Reading an antibody interface with a cupin barrel protein

The target is a Cupin 2 conserved barrel domain-containing protein from Fibrobacter sp., possibly one domain of it: MVVQPHREFQMIGGTKRTQVAVMVIFPGEFCSSEDIEDLRSDQWFYIISGSGMAKVEHSDIKISKGSMLLVEAGERYQIISTVEQLSILNFFVPQ

The starting binder is an antibody Fv: VH: EVQLVQSGPELKKPGASVKVSCKASGYTFTRYVINWVRQAPGQGLEWMGWILSNTGEATYADDFKGRFVFSLDTSVSTAYLQISSLKAEDTAVYYCERLSEEGNWGQGTLVTVSS VL: DIQVTQSPSSLSASVGDRVTITCITSTDIGNDLNWYQQKPGKVPKLLISGASKLLPGVPSRFSGSGSGTDFTLTISSLQPEDVATYYCLQHYTFPWTFGQGTKVEIK

Modelled complex:
């Protein structure tokens, strides 16, 4: 069954060297690297607003407004909105 | 309508094992985190941990690392709590909860451990 | 672990009274605190999320306030159906921790 994700992903801009997008994750939902193709480059996530948890490989990391999260190429991750909607600025190199 | 239906009460002897089920319906099971919460008789609520419903990756509170195992069967939208080597102090109501804006709770499963 | 101290442990009040329940956390948790109501023999019910956001369907006599380490649940005019045990939950970091609960009764 294909289910429309409740999250939103919107490209803001970029070049062939760097892309920037906004991602929204709704309360109780999560975004997982297992749901998308792995990038062959590092990704940065900056938390614009909201709160939640990130799991990167074996680490659990609290995230909230102003948090900055690096996910290195090939790492498994989940970004989880707990109570408050997460709005996230995502920086990556397009493939 | 979101529903979480748990398996019925269990009466066990110390040293036995039990497996509590939590069958979800009314939403996409693999998109939401499932919490497990314990409430011993006459006591408060105690967060046991959670499980990510797509990968089965679990996080446990320290007191529940070891004998308590969370698992899933996504083909039937069901989460499980298994408790091994049961002790009298494991006597409690065990709740599953879908983490969400509204918070959806199962009805609870009483596990009684008595010699 | 973040300790959550809820007070009072119990209270008895008359219908129409203003009731105040507090939770104090051992560290700054921002607004990552929920309030739950558990009526006798019932499952817990989320009343307030994010310290102050009242869930749909929850009567307006309930309100939450505070941030950081000091949090308050207020019932502006206690009603008979508000007899319950109230719990706060910090969800800032693992493990998530509940307060010990506050039992509210009508005298």
């Amino acid at each position: 069954m294909v289910v429309q994700p409740h999250r939103e992903f919107q490209m803001i801009g970029g070049t062939k060297r760097t892309q920037v997008a906004v991602m929204v994750i709704f309360p109780g939902e999560f975004c997982s690297s297992e749901d998308i193709e792995d990038l062959r480059s590092d990704q940065w996530f900056y938390i614009i607003s909201g709160s939640g948890m990130a799991k990167v490989e074996h680490s659990d990391i609290k995230i909230s407004k102003g948090s900055m999260l690096l996910v290195e190429a090939g790492e498994r991750y989940q970004i989880i909105s707990t109570v408050e909607q997460l709005s996230i600025l995502n920086f990556f190199v397009p493939q | 309508e979101v529903q979480l239906v748990q398996s019925g009460p269990e009466l066990k002897k110390p040293g036995a094992s039990v497996k509590v089920s939590c069958k979800a319906s009314g939403y996409t099971f693999t998109r939401y985190v499932i919490n497990w919460v314990r409430q011993a008789p006459g006591q408060g609520l105690e967060w046991m941990g959670w499980i990510l419903s797509n990968t089965g990756e679990a996080t446990y509170a320290d007191d529940f690392k070891g004998r308590f195992v969370f698992s899933l069967d996504t083909s039937v939208s069901t989460a499980y709590l298994q408790i091994s080597s049961l002790k009298a102090e494991d006597t409690a109501v065990y709740y599953c909860e879908r983490l969400s804006e509204e918070g959806n709770w199962g009805q609870g499963t009483l596990v009684t451990v008595s010699s | 672990d973040i300790q959550v101290t809820q007070s009072p442990s119990s209270l008895s009040a008359s219908v129409g009274d203003r009731v105040t329940i507090t939770c104090i956390t051992s560290t700054d948790i921002g607004n990552d605190l929920n309030w739950y109501q558990q009526k006798p023999g019932k499952v817990p019910k989320l009343l307030i999320s994010g310290a102050s956001k009242l869930l749909p369907g929850v009567p307006s006599r309930f309100s939450g306030s505070g941030s950081g380490t000091d949090f308050t649940l207020t019932i502006s005019s206690l009603q008979p159906e508000d007899v319950a045990t109230y719990y706060c939950l910090q969800h800032y970091t693992f493990p998530w921790t509940f307060g010990q609960g506050t039992k509210v009764e009508i005298k």

The site is mostly strand and loop, taking in target H6, P27 to F30, E34, S51 to K62 and Q78 to E84. Numbering runs sequentially along each chain. Binder residues are marked heavy or light; unmarked residues are the target's. Every structure, and every verdict on binding, is computed rather than measured.

Suppose N to Y at heavy position 54 is said to impair recognition of the target. True? Not true; predicted recognition stays steady. In CDR-H2, the tyrosine keeps asparagine's contact with F30 and also reaches D35 with a hydrogen bond. Meanwhile heavy Y32 loses its bond to H6, which may offset the gain. The starting design remains the current lead.

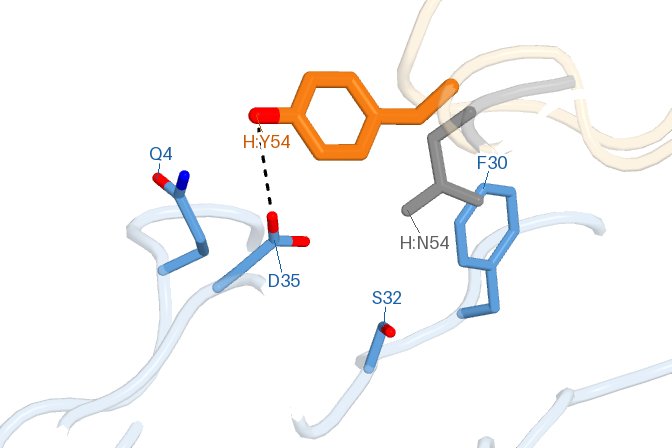
N to Y at heavy 54 near target Q4, F30, S32 and D35, with the old side chain gray, the new one orange and the target blue. In every panel, a dashed line is a polar contact in that particular model; a bond that most other predictions lack is treated as absent in the text.

Do D to A at light position 32 and H to W at light position 91 tighten or loosen binding? They are predicted to loosen it greatly, and are dropped. In CDR-L1, light D32 makes a hydrogen bond to S51 and a salt bridge to K62, while light H91 in CDR-L3 rests against V83. Alanine can make neither bond and tryptophan may be too bulky, but the variant cannot be placed reliably, so both explanations are conjecture.

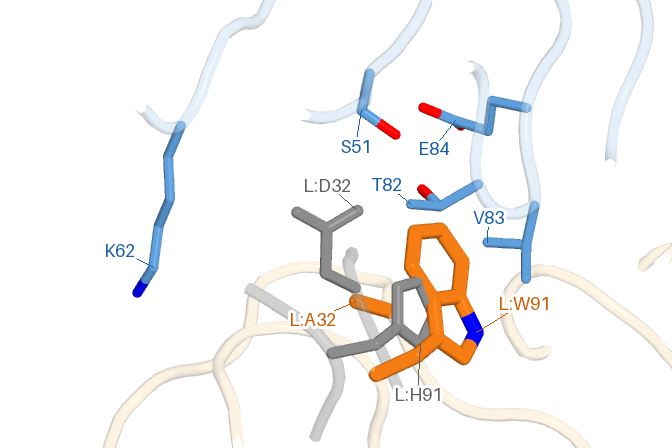
D to A at light 32 and H to W at light 91, with target S51, K62, T82, V83 and E84.

Do Y to F at heavy position 32 and E to D at heavy position 57 leave binding unchanged? No, predicted binding goes up, and this becomes the current lead. In CDR-H1, phenylalanine gives up tyrosine's hydrogen bonds to H6 and E29 but still lies against G28 and E29. The shorter heavy D57 loses the salt bridge to K55, only grazing K55 and Q78. These contacts do not explain the gain, though they suggest the lost bonds are dispensable.

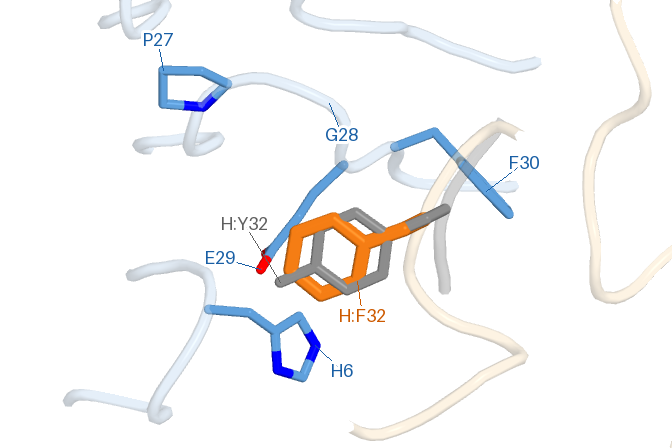
Y to F at heavy 32, with target H6 and P27 to F30.

Is it true that H to Y at light position 91 would impair recognition? Not true; recognition is predicted to improve, and the edit joins the current lead. Both rings press against V83. Tyrosine's larger, less polar ring plausibly covers this hydrophobic side chain better.

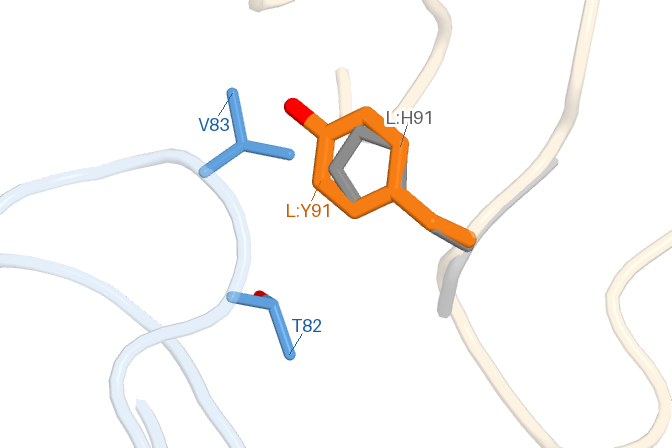
H to Y at light 91, with target T82 and V83.

With E to K at heavy position 101 and D to E at light position 32, is the target held more tightly or more loosely? More tightly, by prediction, and both edits are kept. In CDR-H3, the glutamate sits against P27, whereas lysine only brushes it. Light E32 preserves the salt bridge to K62. Its longer reach might help, as might removing a negative charge from the heavy chain near acidic E29, but this trial cannot separate the two.

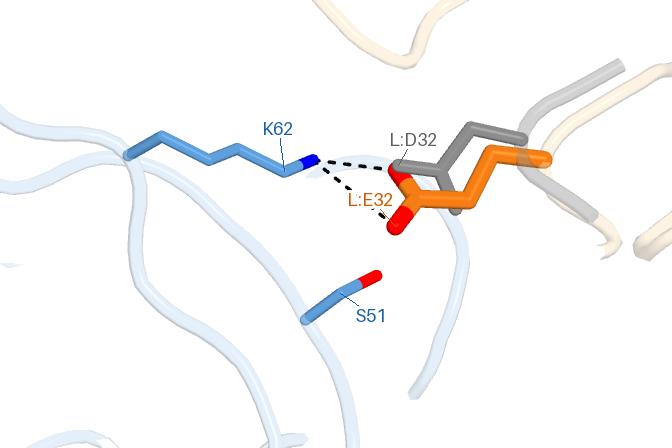
D to E at light 32, with target S51 and K62.

Is binding unchanged by N to L at light position 34 and W to N at light position 96? No, predicted binding falls sharply, and the current lead stands. Leucine turns a faint contact with V83 into real packing, but asparagine loses tryptophan's hold on T82. New hydrogen bonds elsewhere do not make up the loss. Both positions typically lie near the junction of the heavy and light chains, so the binder's own shape may suffer too.

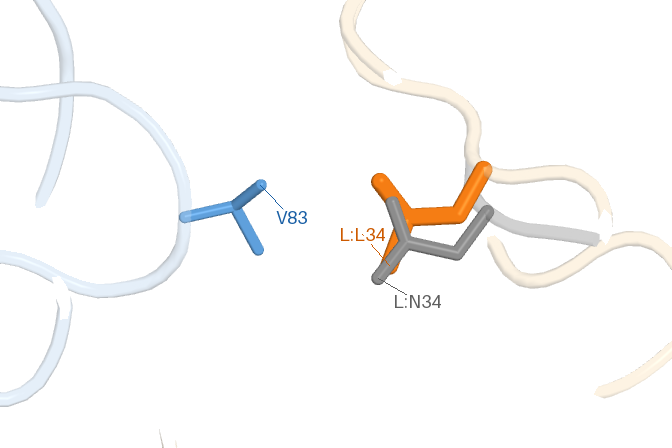
N to L at light 34, with target V83.

One might claim that F to L at heavy position 32 and D to N at heavy position 57 would impair recognition. True? True, predicted recognition is badly impaired, and neither is kept. Heavy D57 bonds to Q78 in the current lead's model, and asparagine retains that bond, though without the charge. Leucine merely skims G28 and F30, where phenylalanine lies firmly on G28 and E29, and neighboring contacts rearrange. A flat ring probably suits the backbone exposed at a glycine better than a branched chain does.

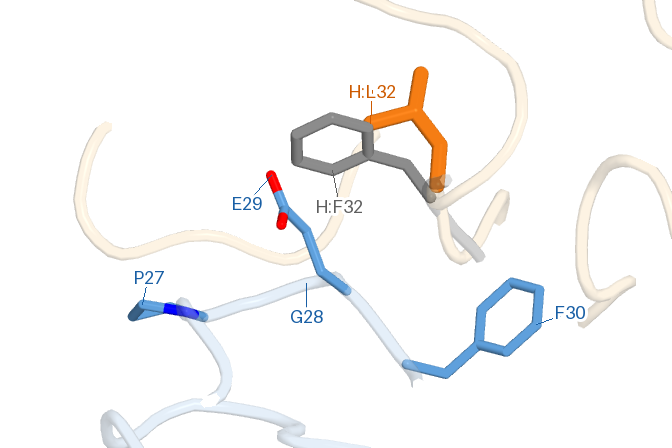
F to L at heavy 32, with target P27 to F30.

Would L to R at heavy position 52 and Y to I at light position 91 give a tighter or a looser binder? A far looser one is predicted, so the pair is discarded. Heavy L52 nestles among F30, Q78 and I80. Arginine gains a salt bridge to D60 and a hydrogen bond to Q78, but abandons F30 and I80 and brings positive charge close to K55. Light I91 still meets V83. Giving up the hydrophobic patch is a likely cost, although the lost ring may also matter.

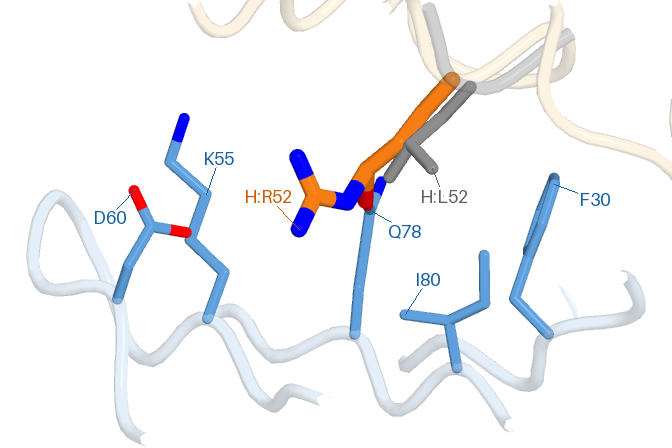
L to R at heavy 52, with target F30, K55, D60, Q78 and I80.

Does Y to R at light position 91 leave binding unchanged? No, predicted binding goes down, and tyrosine stays. Arginine still packs against V83, and minor contacts shift elsewhere. With histidine also behind tyrosine, this single edit suggests that touching V83 is not enough: a fairly nonpolar ring seems to suit it better than a flexible, charged chain.

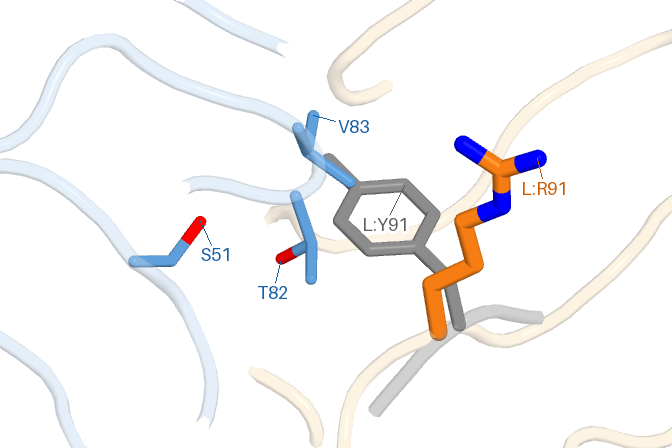
Y to R at light 91, with target S51, T82 and V83.

Consider the claim that F to R at heavy position 32 and T to Y at heavy position 59 would impair recognition. Does it hold? It does; predicted recognition is weaker, and both are set aside. Arginine forms a salt bridge with E29 and bonds to the backbone of P27, but no longer covers G28. Tyrosine loses threonine's slight contact with K55 and D60, and packing on F30 and E34 lapses nearby. The new polar bonds apparently do not repay these losses.

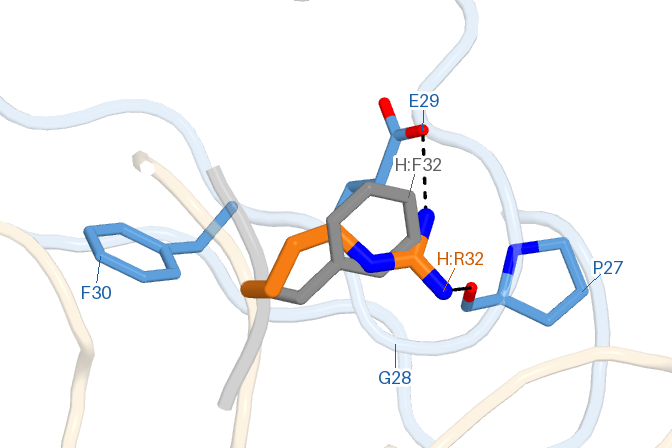
F to R at heavy 32, with target P27 to F30.

Do R to S at heavy position 31 and F to Y at light position 94 bind the target more tightly or more loosely? More loosely in the prediction, so the current lead is retained. Serine cannot reproduce arginine's salt bridge to E29 and only grazes G28 to F30. Tyrosine keeps phenylalanine's contact with M53 and adds D60. The lost charge pair is a plausible cause, but the added hydroxyl is not ruled out.

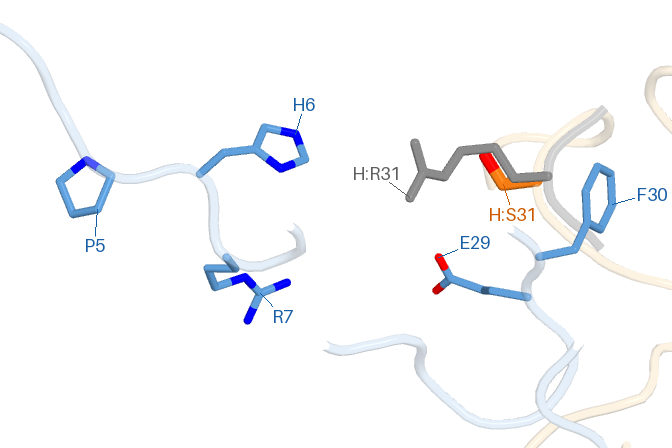
R to S at heavy 31, with target P5, H6, R7, E29 and F30.

Is binding the same after N to G at heavy position 54 and G to S at light position 50? No, it is predicted to rise, and this variant becomes the current lead. In CDR-L2, serine bonds to E84, where glycine makes no lasting contact. Heavy G54 gives up asparagine's bond to D35, seen in the preceding lead, and most of its contact with F30. Heavy D57 gains a salt bridge to K55, while heavy R31 loses its own to E29. Either the serine's bond or a more pliable CDR-H2 could account for the improvement.

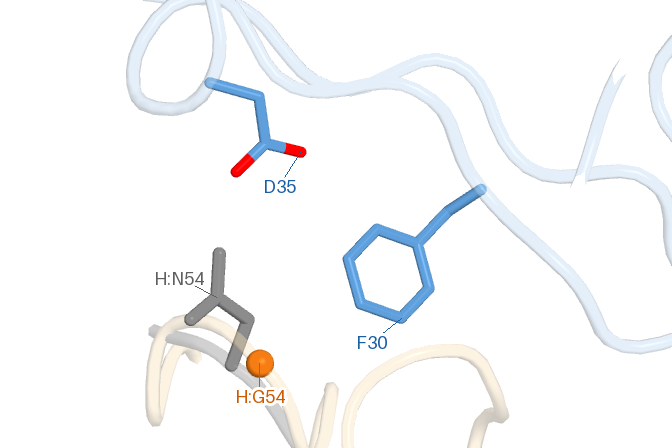
N to G at heavy 54, with target F30 and D35.

Is it true that R to K at heavy position 31 and G to D at light position 30 would impair recognition? Not true; predicted recognition holds steady, and the current lead stays. Lysine exchanges arginine's packing and hydrogen bond at H6 for a salt bridge to E29. Neither residue at light 30 engages the target consistently. Taken with the serine variant, this suggests that either long, basic side chain serves at heavy 31.

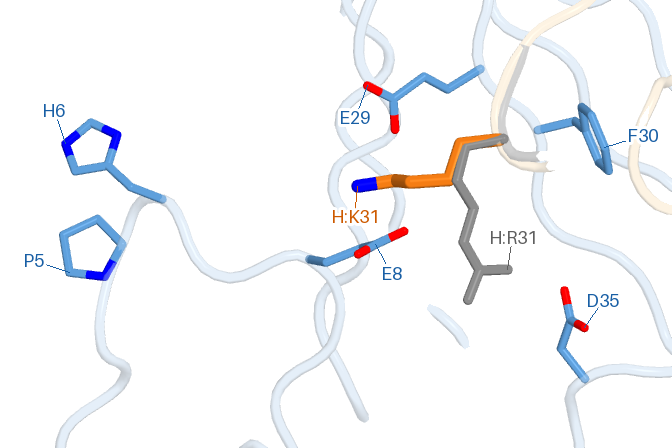
R to K at heavy 31, with target P5, H6, E8, E29, F30 and D35.

Do T to N at light position 93 and F to L at light position 94 tighten or loosen binding? Neither; the variant is expected to bind about as well, and is not adopted. Asparagine brushes M53 and K62, where threonine has no stable contact. Leucine loses D60 but keeps M53, so hydrophobic contact with the methionine may matter more than a ring. Elsewhere, a gained bond to S51 may balance a lost salt bridge to K55.

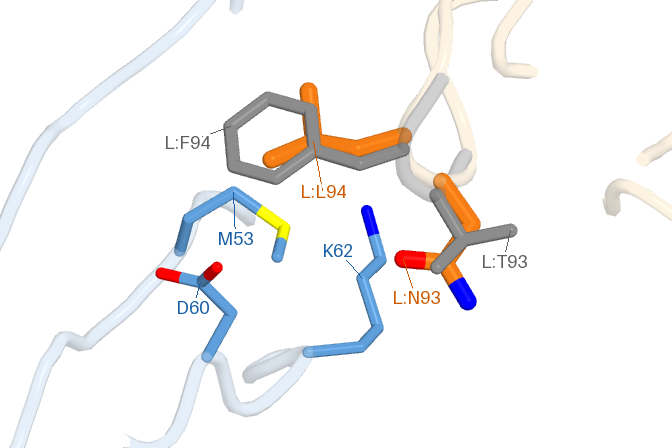
T to N at light 93 and F to L at light 94, with target M53, D60 and K62.

Do W to S at heavy position 50 and S to I at heavy position 100 leave binding unchanged? No, predicted binding drops steeply, and both are rejected. Heavy W50 spans M53, I80 and T82, and serine loses all three. Isoleucine reaches V83, whereas heavy S100 only skims P27 and G28. That gain probably cannot compensate for a hollow in the middle of the interface.

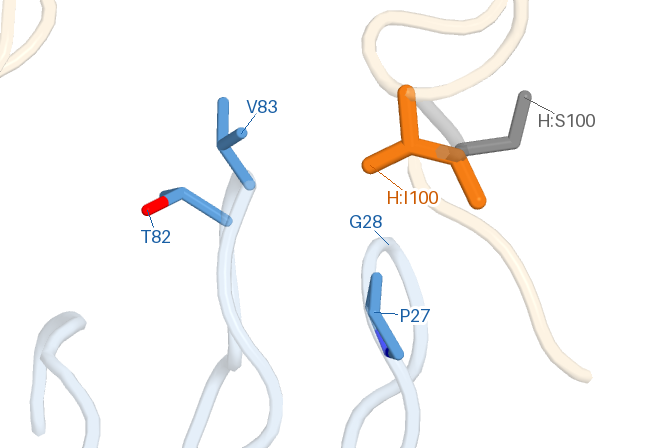
S to I at heavy 100, with target P27, G28, T82 and V83.

The best design overall is predicted to bind far better than the start, with a confidently modelled interface. It carries heavy F32, G54, D57 and K101, and light E32, S50 and Y91: VH: EVQLVQSGPELKKPGASVKVSCKASGYTFTRFVINWVRQAPGQGLEWMGWILSGTGDATYADDFKGRFVFSLDTSVSTAYLQISSLKAEDTAVYYCERLSKEGNWGQGTLVTVSS VL: DIQVTQSPSSLSASVGDRVTITCITSTDIGNELNWYQQKPGKVPKLLISSASKLLPGVPSRFSGSGSGTDFTLTISSLQPEDVATYYCLQYYTFPWTFGQGTKVEIK

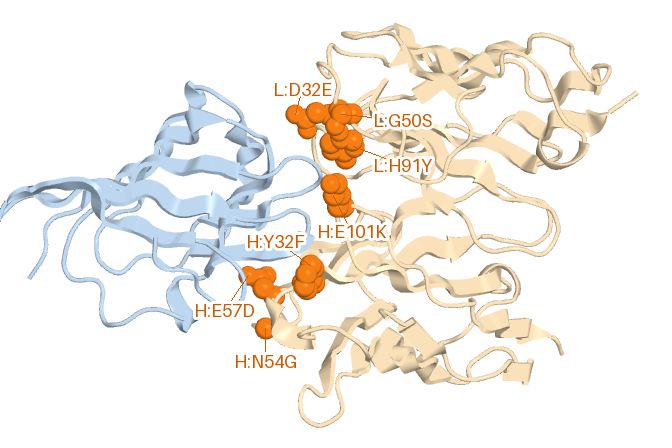
The whole final complex, with the target pale blue, the binder pale orange and side chains that differ from the start as orange spheres.

What does this target want? The predictions favor a largely hydrophobic center: tryptophan at heavy 50 over M53, I80 and T82, leucine at heavy 52 against F30 and I80, tryptophan at light 96 on T82, and tyrosine at light 91 on V83. Light 94 appears to accept phenylalanine or leucine against M53. At G28 they favor phenylalanine at heavy 32, alongside heavy L99 and a backbone hydrogen bond from heavy V33.

Around that center, they favor matched polar partners: a long, basic residue at heavy 31 near H6 and E29, aspartate at heavy 57 near K55, an acid at light 32 for K62, and light S50 and K53 for E84. Most edits come in pairs, so light Y91 is the best isolated preference. The predictions weigh against shrinking either tryptophan, removing the ring at heavy 32, or placing arginine on the hydrophobic patches, even where it would form a new salt bridge.